Changes to a minibinder against a Thalassomonas type III secretion protein

Our target was a type III secretion protein from Thalassomonas.

Target sequence: MNTMSGIALSAGTAASEREISPQAVQKSLAETGLLAVAHGEIEQAQIIFNYLLNVRPGAFITDLGFALIALANRQYATATTLLQRHSQSEQDKDLAHAFLALVCYLNNEMAQGLVYSRQAQAGNSPEAAQLARELAAEIKSSGENQHGY

Starting binder sequence: MNEEFLKFLFEAGKVGFSEEGVEAMEEAEKKIEDDDDEDEEYKRAVKILVALVRALRSILDEYFDN

Backbone model:
């Protein structure tokens, strides 16, 4: 009877929001999935991003969601692989590089993190460049004080 | 260090990714940046968090509003 439980939930939500587009529903689900990752609700985040994978195969937001889940589980190689799928995409490469810099920083790969940061800063996404700048500042701050003593 | 920073990011993400949540995070970041008594490492962490959330918002808007 598990199917009846899932159908009832879906039908109730859909029936009350007739003017909401599929894109708006998918956006709300992606937001909820990211919030679930931030709260450590990894099983719920996986359910949401599995749905998004089915309706948006190959989309950067979907691979990013799984990369963030992998980061929450300290699976840095998995996160790197997912983000690298988009490192040659003209649409997504700047943001992919910024998040790869984040993965490198969290995995203590500081030199590689700075390389990705420079790539993201050289691109056309202001949001990617800003994230990359803040990560680079953190990486440099953690390493530079060692020369002073 | 990396694990502590990751935990900080996830805890601070409790504000959420809604437009209202992002505005609240930006307001809080401004107050933290202006507080001369705050730890500089914490200020950097908050700047990273706000930049991360802005990047996530831009991806959401790009992929679902177009």
């Amino acid at each position: 009877m598990n199917t009846m439980s899932g159908i009832a939930l879906s039908a109730g939500t859909a029936a009350s929001e007739r003017e909401i587009s599929p894109q708006a529903v998918q956006k709300s689900l992606a937001e909820t999935g990211l919030l679930a990752v931030a709260h450590g609700e990894i099983e719920q985040a996986q359910i949401i991003f599995n749905y998004l994978l089915n309706v948006r195969p190959g989309a950067f937001i979907t691979d990013l969601g799984f990369a963030l889940i992998a980061l929450a589980n300290r699976q840095y190689a998995t996160a790197t692989t997912l983000l690298q799928r988009h490192s040659q995409s003209e649409q997504d490469k700047d943001l992919a590089h910024a998040f790869l810099a984040l993965v490198c920083y969290l995995n203590n790969e500081m030199a590689q993190g700075l390389v990705y940061s420079r790539q993201a800063q050289a691109g056309n996404s202001p949001e990617a460049a800003q994230l990359a700048r803040e990560l680079a500042a953190e990486i440099k701050s953690s390493g530079e004080n060692q020369h002073g003593y | 260090m990396n694990e502590e920073f990751l935990k900080f990011l996830f805890e601070a993400g409790k504000v959420g990714f809604s437009e209202e949540g992002v505005e609240a995070m930006e307001e809080a970041e401004k107050k933290i940046e202006d507080d001369d008594d705050e730890d500089e490492e914490y200020k950097r962490a908050v700047k990273i968090l706000v930049a991360l959330v802005r990047a996530l918002r831009s991806i959401l808007d790009e992929y679902f509003d177009n």

Nothing here was measured; every structure and every outcome was a computed prediction.

With the first candidate, A51->Y, the binder was predicted to hold the target about as firmly as before. Binder A51, in helix 3, lay against target Q130 and L131. Tyrosine kept both neighbours and also reached target E134, so there seemed to be room for a ring but little reward. The starting design remained the parent, the best design so far, on which each candidate was built.

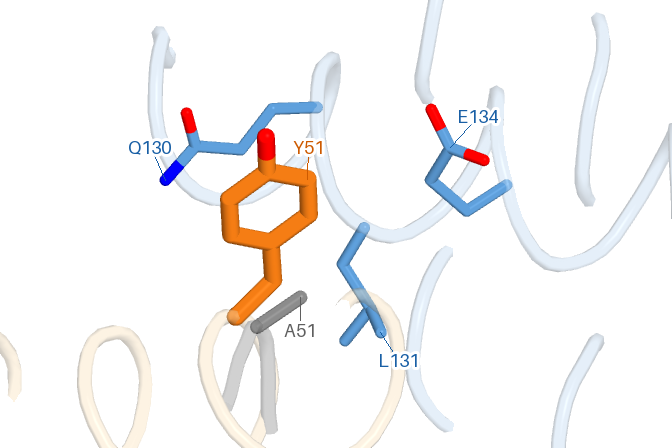
A51->Y, with the old side chain in gray, the new one in orange, and target Q130, L131 and E134 in blue. These views use one predicted model apiece and draw its polar contacts as dashes; only those that persist from model to model count as bonds in the text.

Predicted affinity after A51->G stood below that of the parent, and the change was dropped. Glycine only grazed target Q130 and L131, although binder R54 gained a hydrogen bond to Q130. Alanine's methyl group probably supplied useful packing, and glycine's flexibility may also have weakened the helix.

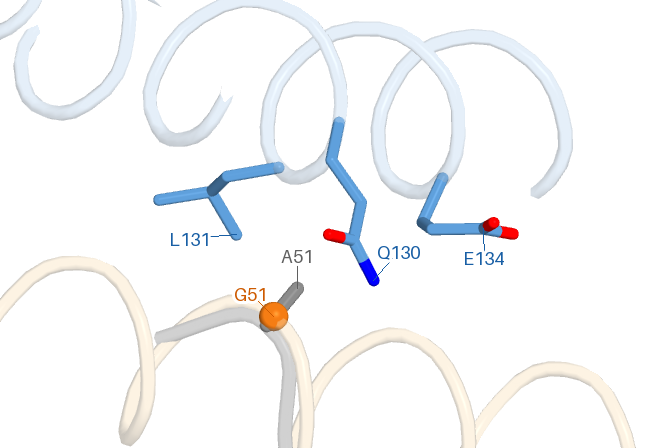
A51->G beside target Q130, L131 and E134.

The M1->A/N2->Y/L60->W candidate was expected to bind less avidly than the parent, and was discarded. Binder position 1 had no lasting contact either way, while position 2 lost its contact with target L106. In helix 3, tryptophan still met target A30 and E31 but traded L34 for K27. Either lost contact with a target leucine could have mattered.

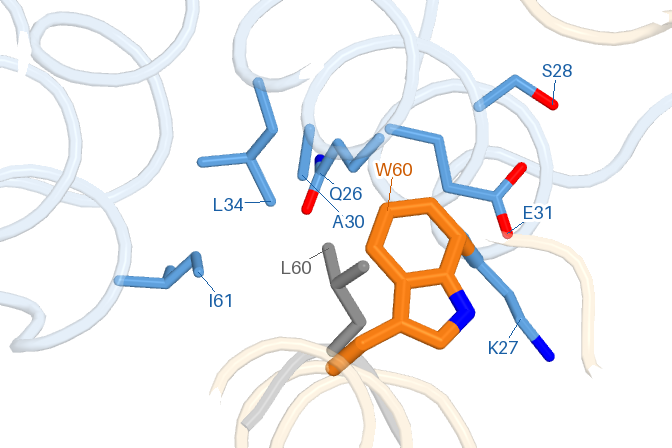
L60->W among target K27, A30, E31 and L34.

With Y63->E, the modelled binder held the target more firmly, and this became the parent. Near the end of helix 3, tyrosine had rested against target A59, F60, I61 and D92, with a hydrogen bond to D92. Glutamate kept the I61 contact and a backbone hydrogen bond to target R56, and now lay along that arginine and formed a salt bridge with it. The charge pair apparently outweighed the lost ring contacts and a lost hydrogen bond from binder E62 to target Q91.

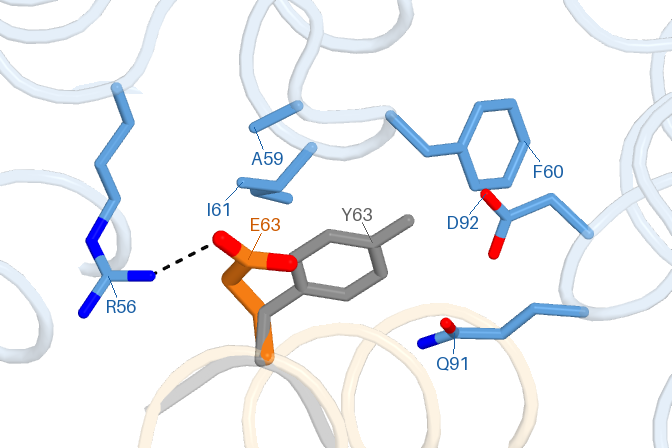
Y63->E with target R56, A59, F60, I61 and D92.

Computed affinity after N2->K/G13->M/K47->R stood far above that of the parent, and all three changes were carried forward. In the binder's opening loop, K2 exchanged hydrogen bonds to the backbone of target Y105 and L106 for one to N108. In helix 1, G13 had scarcely reached target L35 and A38, whereas methionine settled against L34 and A38, plausibly covering an open hydrophobic patch. In helix 3, R47 added a salt bridge to target E134, which lysine had merely touched. This candidate alone could not tell us which change mattered.

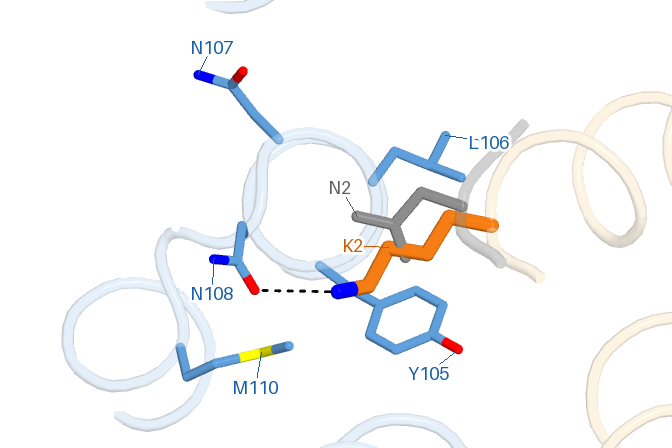
N2->K near target Y105, L106 and N108.

The E3->Q/F5->V/R44->L candidate was predicted to bind less avidly, so the parent stayed. Two salt bridges disappeared, from binder E3 to target R74 and from binder R44 to target E138, along with R44's hydrogen bond to target S141. The smaller V5 still met target Y105 and L106. Losing the charge pairs was a plausible cause, though neither was removed alone.

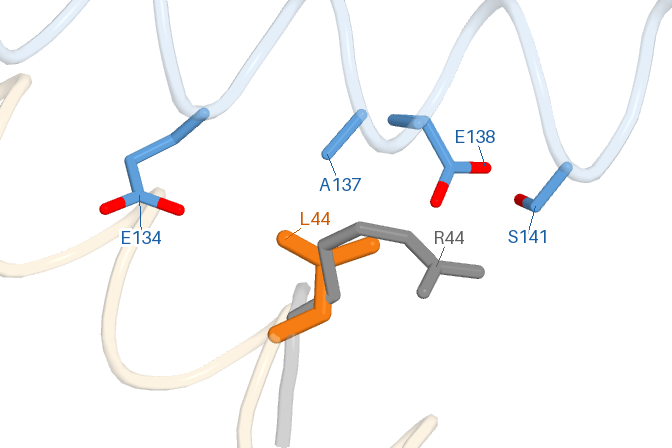
R44->L facing target E134, A137, E138 and S141.

With F17->V, the binder was predicted to grip the target more firmly, giving us a new parent. Valine, in helix 1, touched the same target residues as phenylalanine had: E31, L34 and L35. Elsewhere, binder M13 reached target L68 and binder L60 regained target L34, while binder R44 lost some packing. Perhaps the smaller side chain let its neighbours settle closer to this hydrophobic surface.

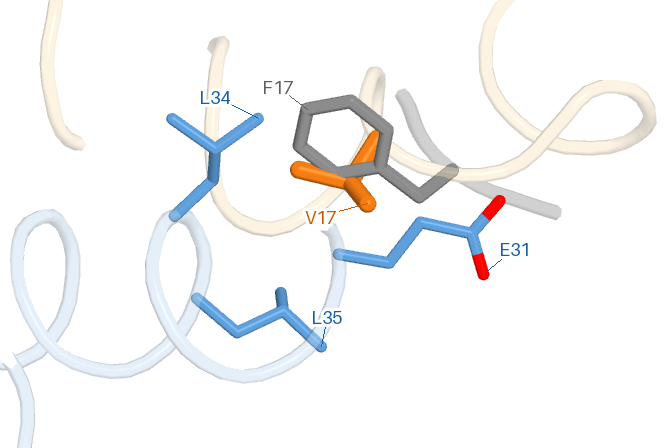
F17->V against target E31, L34 and L35.

Predicted affinity after D65->K stood about level with that of the parent, which was retained. In the binder's closing loop, aspartate had formed a salt bridge with target K27, while lysine only brushed target Q23. That bridge seemed dispensable, possibly because binder D61 also paired with K27.

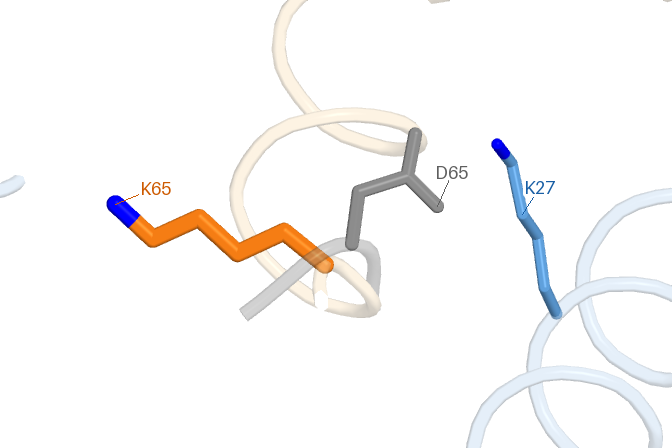
D65->K near target K27.

The I59->V candidate was expected to bind much as the parent did, and was not kept. In helix 3, valine preserved isoleucine's contacts with target F60, I61 and L95 and added L64, while binder L52 shifted from target F99 to L102. This hydrophobic patch appeared to accept either branched side chain.

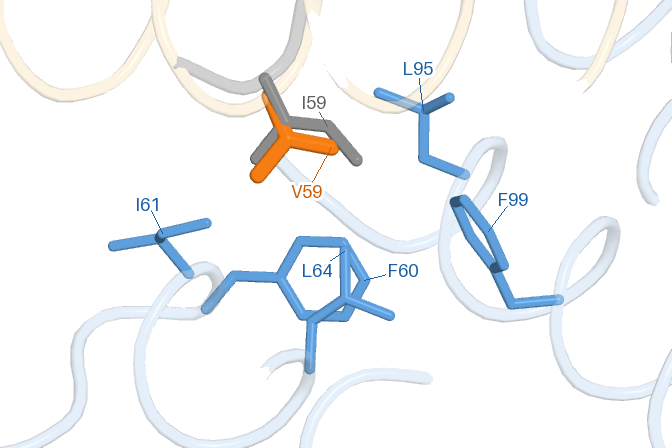
I59->V among target F60, I61, L64, L95 and F99.

With R47->K, the modelled binder held the target about as firmly, and the parent kept its arginine. Lysine still leaned on target E134 but made no salt bridge. This reversal suggested that R47 explained little of the earlier large gain.

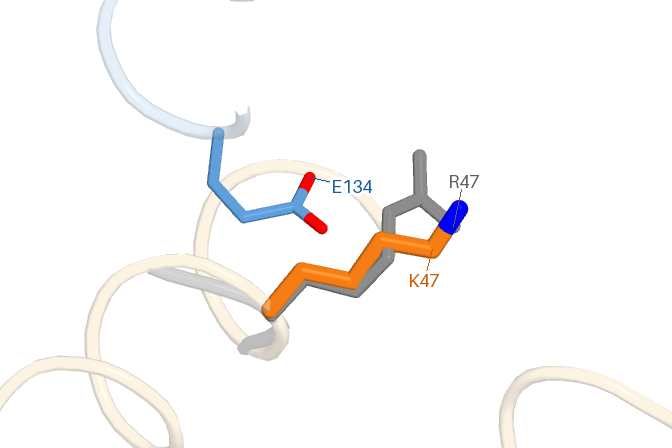
R47->K beside target E134.

Computed affinity after F5->Q was roughly level with the parent's, and F5 stayed. In helix 1, the ring had covered target Y105 and L106, whereas glutamine met only Y105. Binder L56 also lost touch with target L64. An aromatic side chain did not seem essential at position 5.

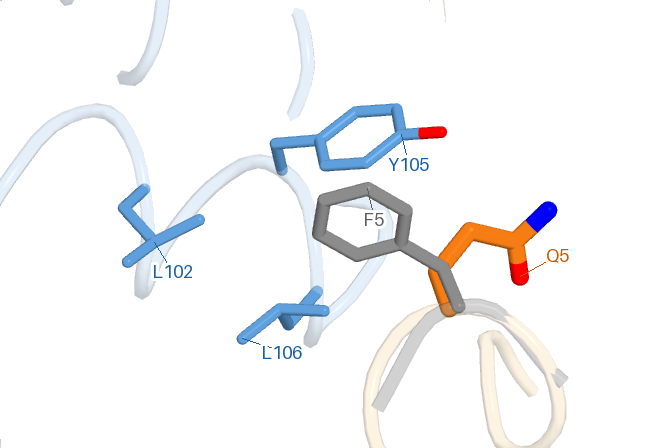
F5->Q with target L102, Y105 and L106.

The M1->F candidate was predicted to bind less avidly than the parent, and was set aside. Neither residue at the binder's tip made a persistent contact with the target. The only contact lost was between binder L6 and target L106, so the contacts did not clearly explain the result.

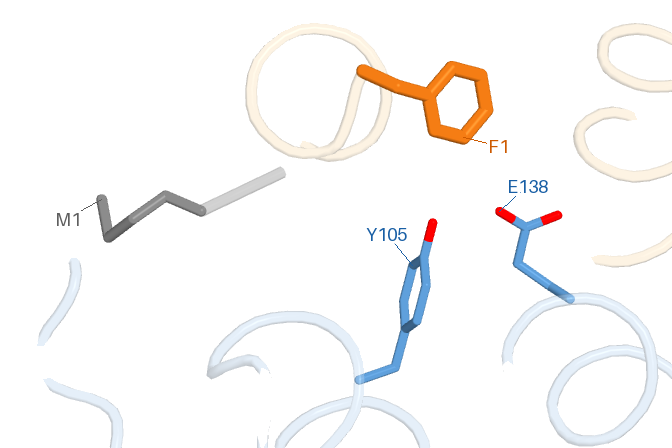
M1->F, with the old binder overlaid on the new pose and target Y105 and E138 drawn.

With K2->N, the binder was expected to hold the target about as firmly, and the parent was unchanged. Lysine had touched target Y105 and hydrogen bonded to N108. Asparagine instead bonded to the backbone of Y105 and rested on L106. These looked like comparable ways of attaching the loop, so K2 alone was also unlikely to explain the large gain.

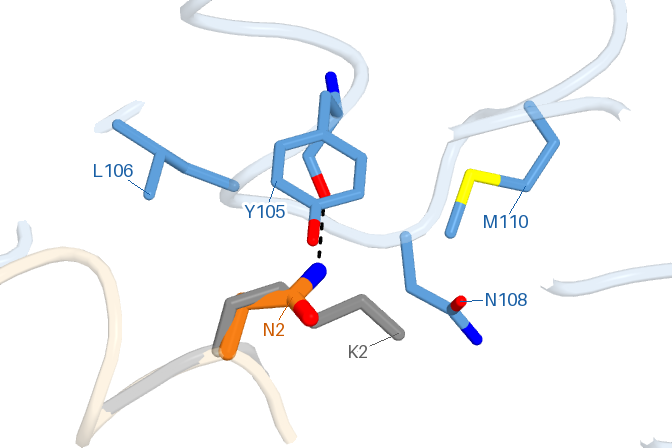
K2->N beside target Y105, L106, N108 and M110.

Predicted affinity after K2->R/L60->F/F64->Q fell far below that of the parent, and the candidate was rejected. Binder R2 kept the hydrogen bond to target N108, and binder F60 kept leucine's partners while adding target K27. But binder F64 had nestled among target Q26, K27, A30, R56 and I61, and glutamine held on to none of them. Binder D61 also lost its salt bridge to K27, and binder E63 its packing and backbone hydrogen bond with R56. Removing the ring at 64 probably loosened this end of helix 3, though extra bulk at 60 may have contributed.

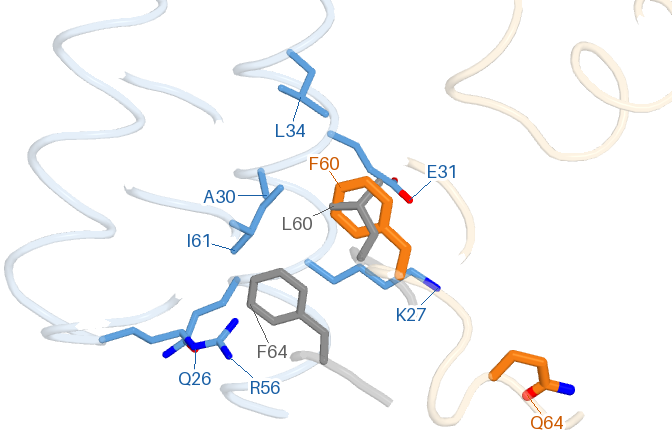
L60->F/F64->Q among target Q26, K27, A30, E31, L34, R56 and I61.

The K2->I/L52->F/L56->I candidate was expected to bind much like the parent, which stayed in place. Binder I2 touched target L106, without the hydrogen bond to N108. In helix 3, F52 extended beyond target F99 to L68 and L102, while I56 kept F99 but lost target L64. Gains and losses may have cancelled, or each may have been small.

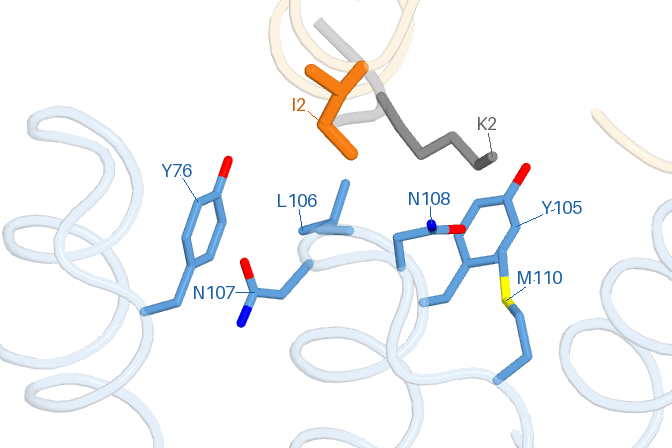
K2->I near target Y76, Y105, L106 and N108.

With K2->N/R47->K/S58->A, the modelled binder held the target about as firmly, and again the parent remained. Binder N2 bonded to the backbone of target Y105, binder K47 lacked the salt bridge to target E134, and alanine at 58 touched target E127 as serine had. Undoing two of the three changes behind the large gain thus cost little. That pointed to M13 as its likely source, although G13->M was never tried alone.

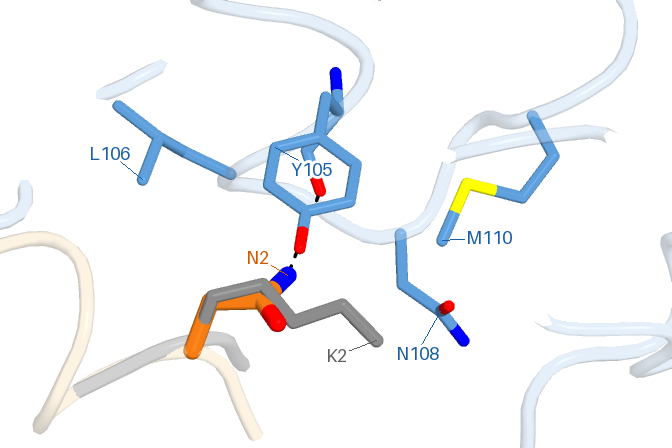
K2->N with target Y105, L106, N108 and M110.

Computed affinity after D65->E stood about level with the parent's, and D65 was retained. The longer glutamate preserved the salt bridge to target K27. Since lysine had also been tolerated, neither length nor charge seemed important at this loop position.

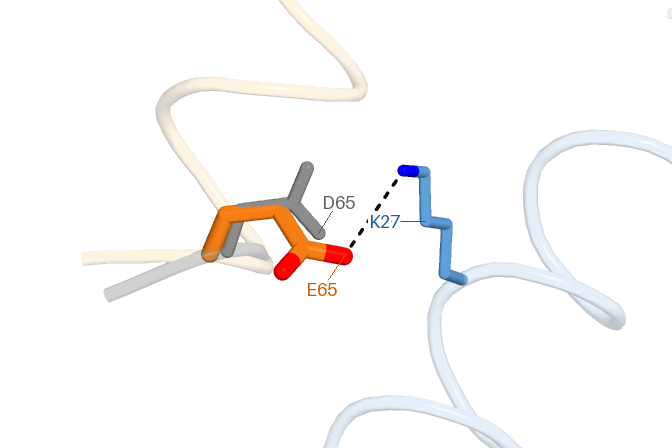
D65->E beside target K27.

The K14->V candidate was predicted to bind about as the parent did, and was not adopted. In helix 1, both side chains lay against target A38 and H39. The contact probably relied on lysine's hydrocarbon portion, which valine could replace, more than on its charge.

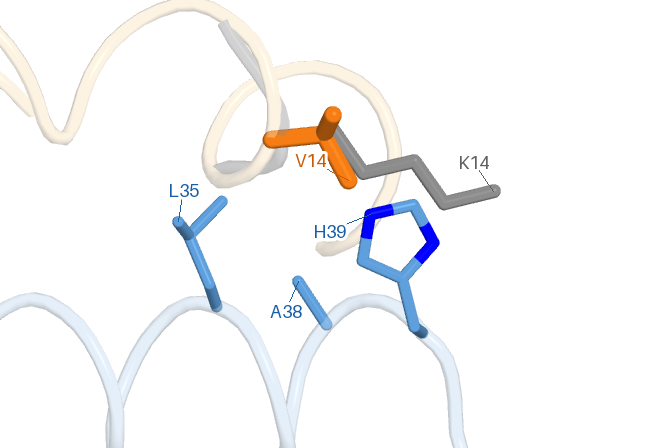
K14->V near target L35, A38 and H39.

The best design overall was therefore the parent carrying N2->K/G13->M/F17->V/K47->R/Y63->E. It was predicted to bind far better than the starting design, and its interface was modelled with confidence.

Final binder sequence: MKEEFLKFLFEAMKVGVSEEGVEAMEEAEKKIEDDDDEDEEYKRAVRILVALVRALRSILDEEFDN

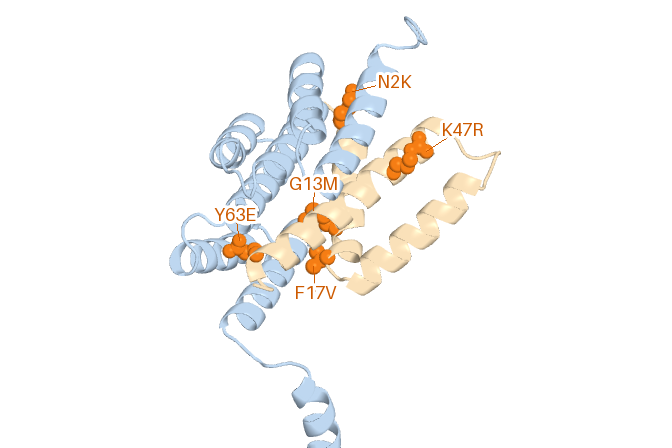
The whole final complex, with the target in pale blue, the binder in pale orange, and side chains that differ from the start as orange spheres.

So what did this target want from a binder? The predictions favored two helices presenting well-fitted hydrophobic side chains. On binder helix 1, that meant a compact valine at 17 against target L34 and L35 and, by inference, a long methionine at 13 reaching target L34, A38 and L68. On helix 3, binder L52, L56 and I59 covered the patch around target F99, L64 and I61 and tolerated the hydrophobic substitutes tried, while position 51 did better with alanine or tyrosine than with glycine. Leucine at 60 and phenylalanine at 64 appeared worth preserving, though both were changed only in combination.

Around that core, the predictions favored glutamate at binder position 63, paired with target R56, and probably the salt bridges from binder E3 and R44 to target R74 and E138. Binder positions 2, 5, 14, 47, 58 and 65 allowed some latitude. The choices to avoid were glycine at 51 and phenylalanine at 1 and, less certainly, a bulky aromatic at 60, uncharged residues at 3 and 44, and a polar side chain in place of the ring at 64.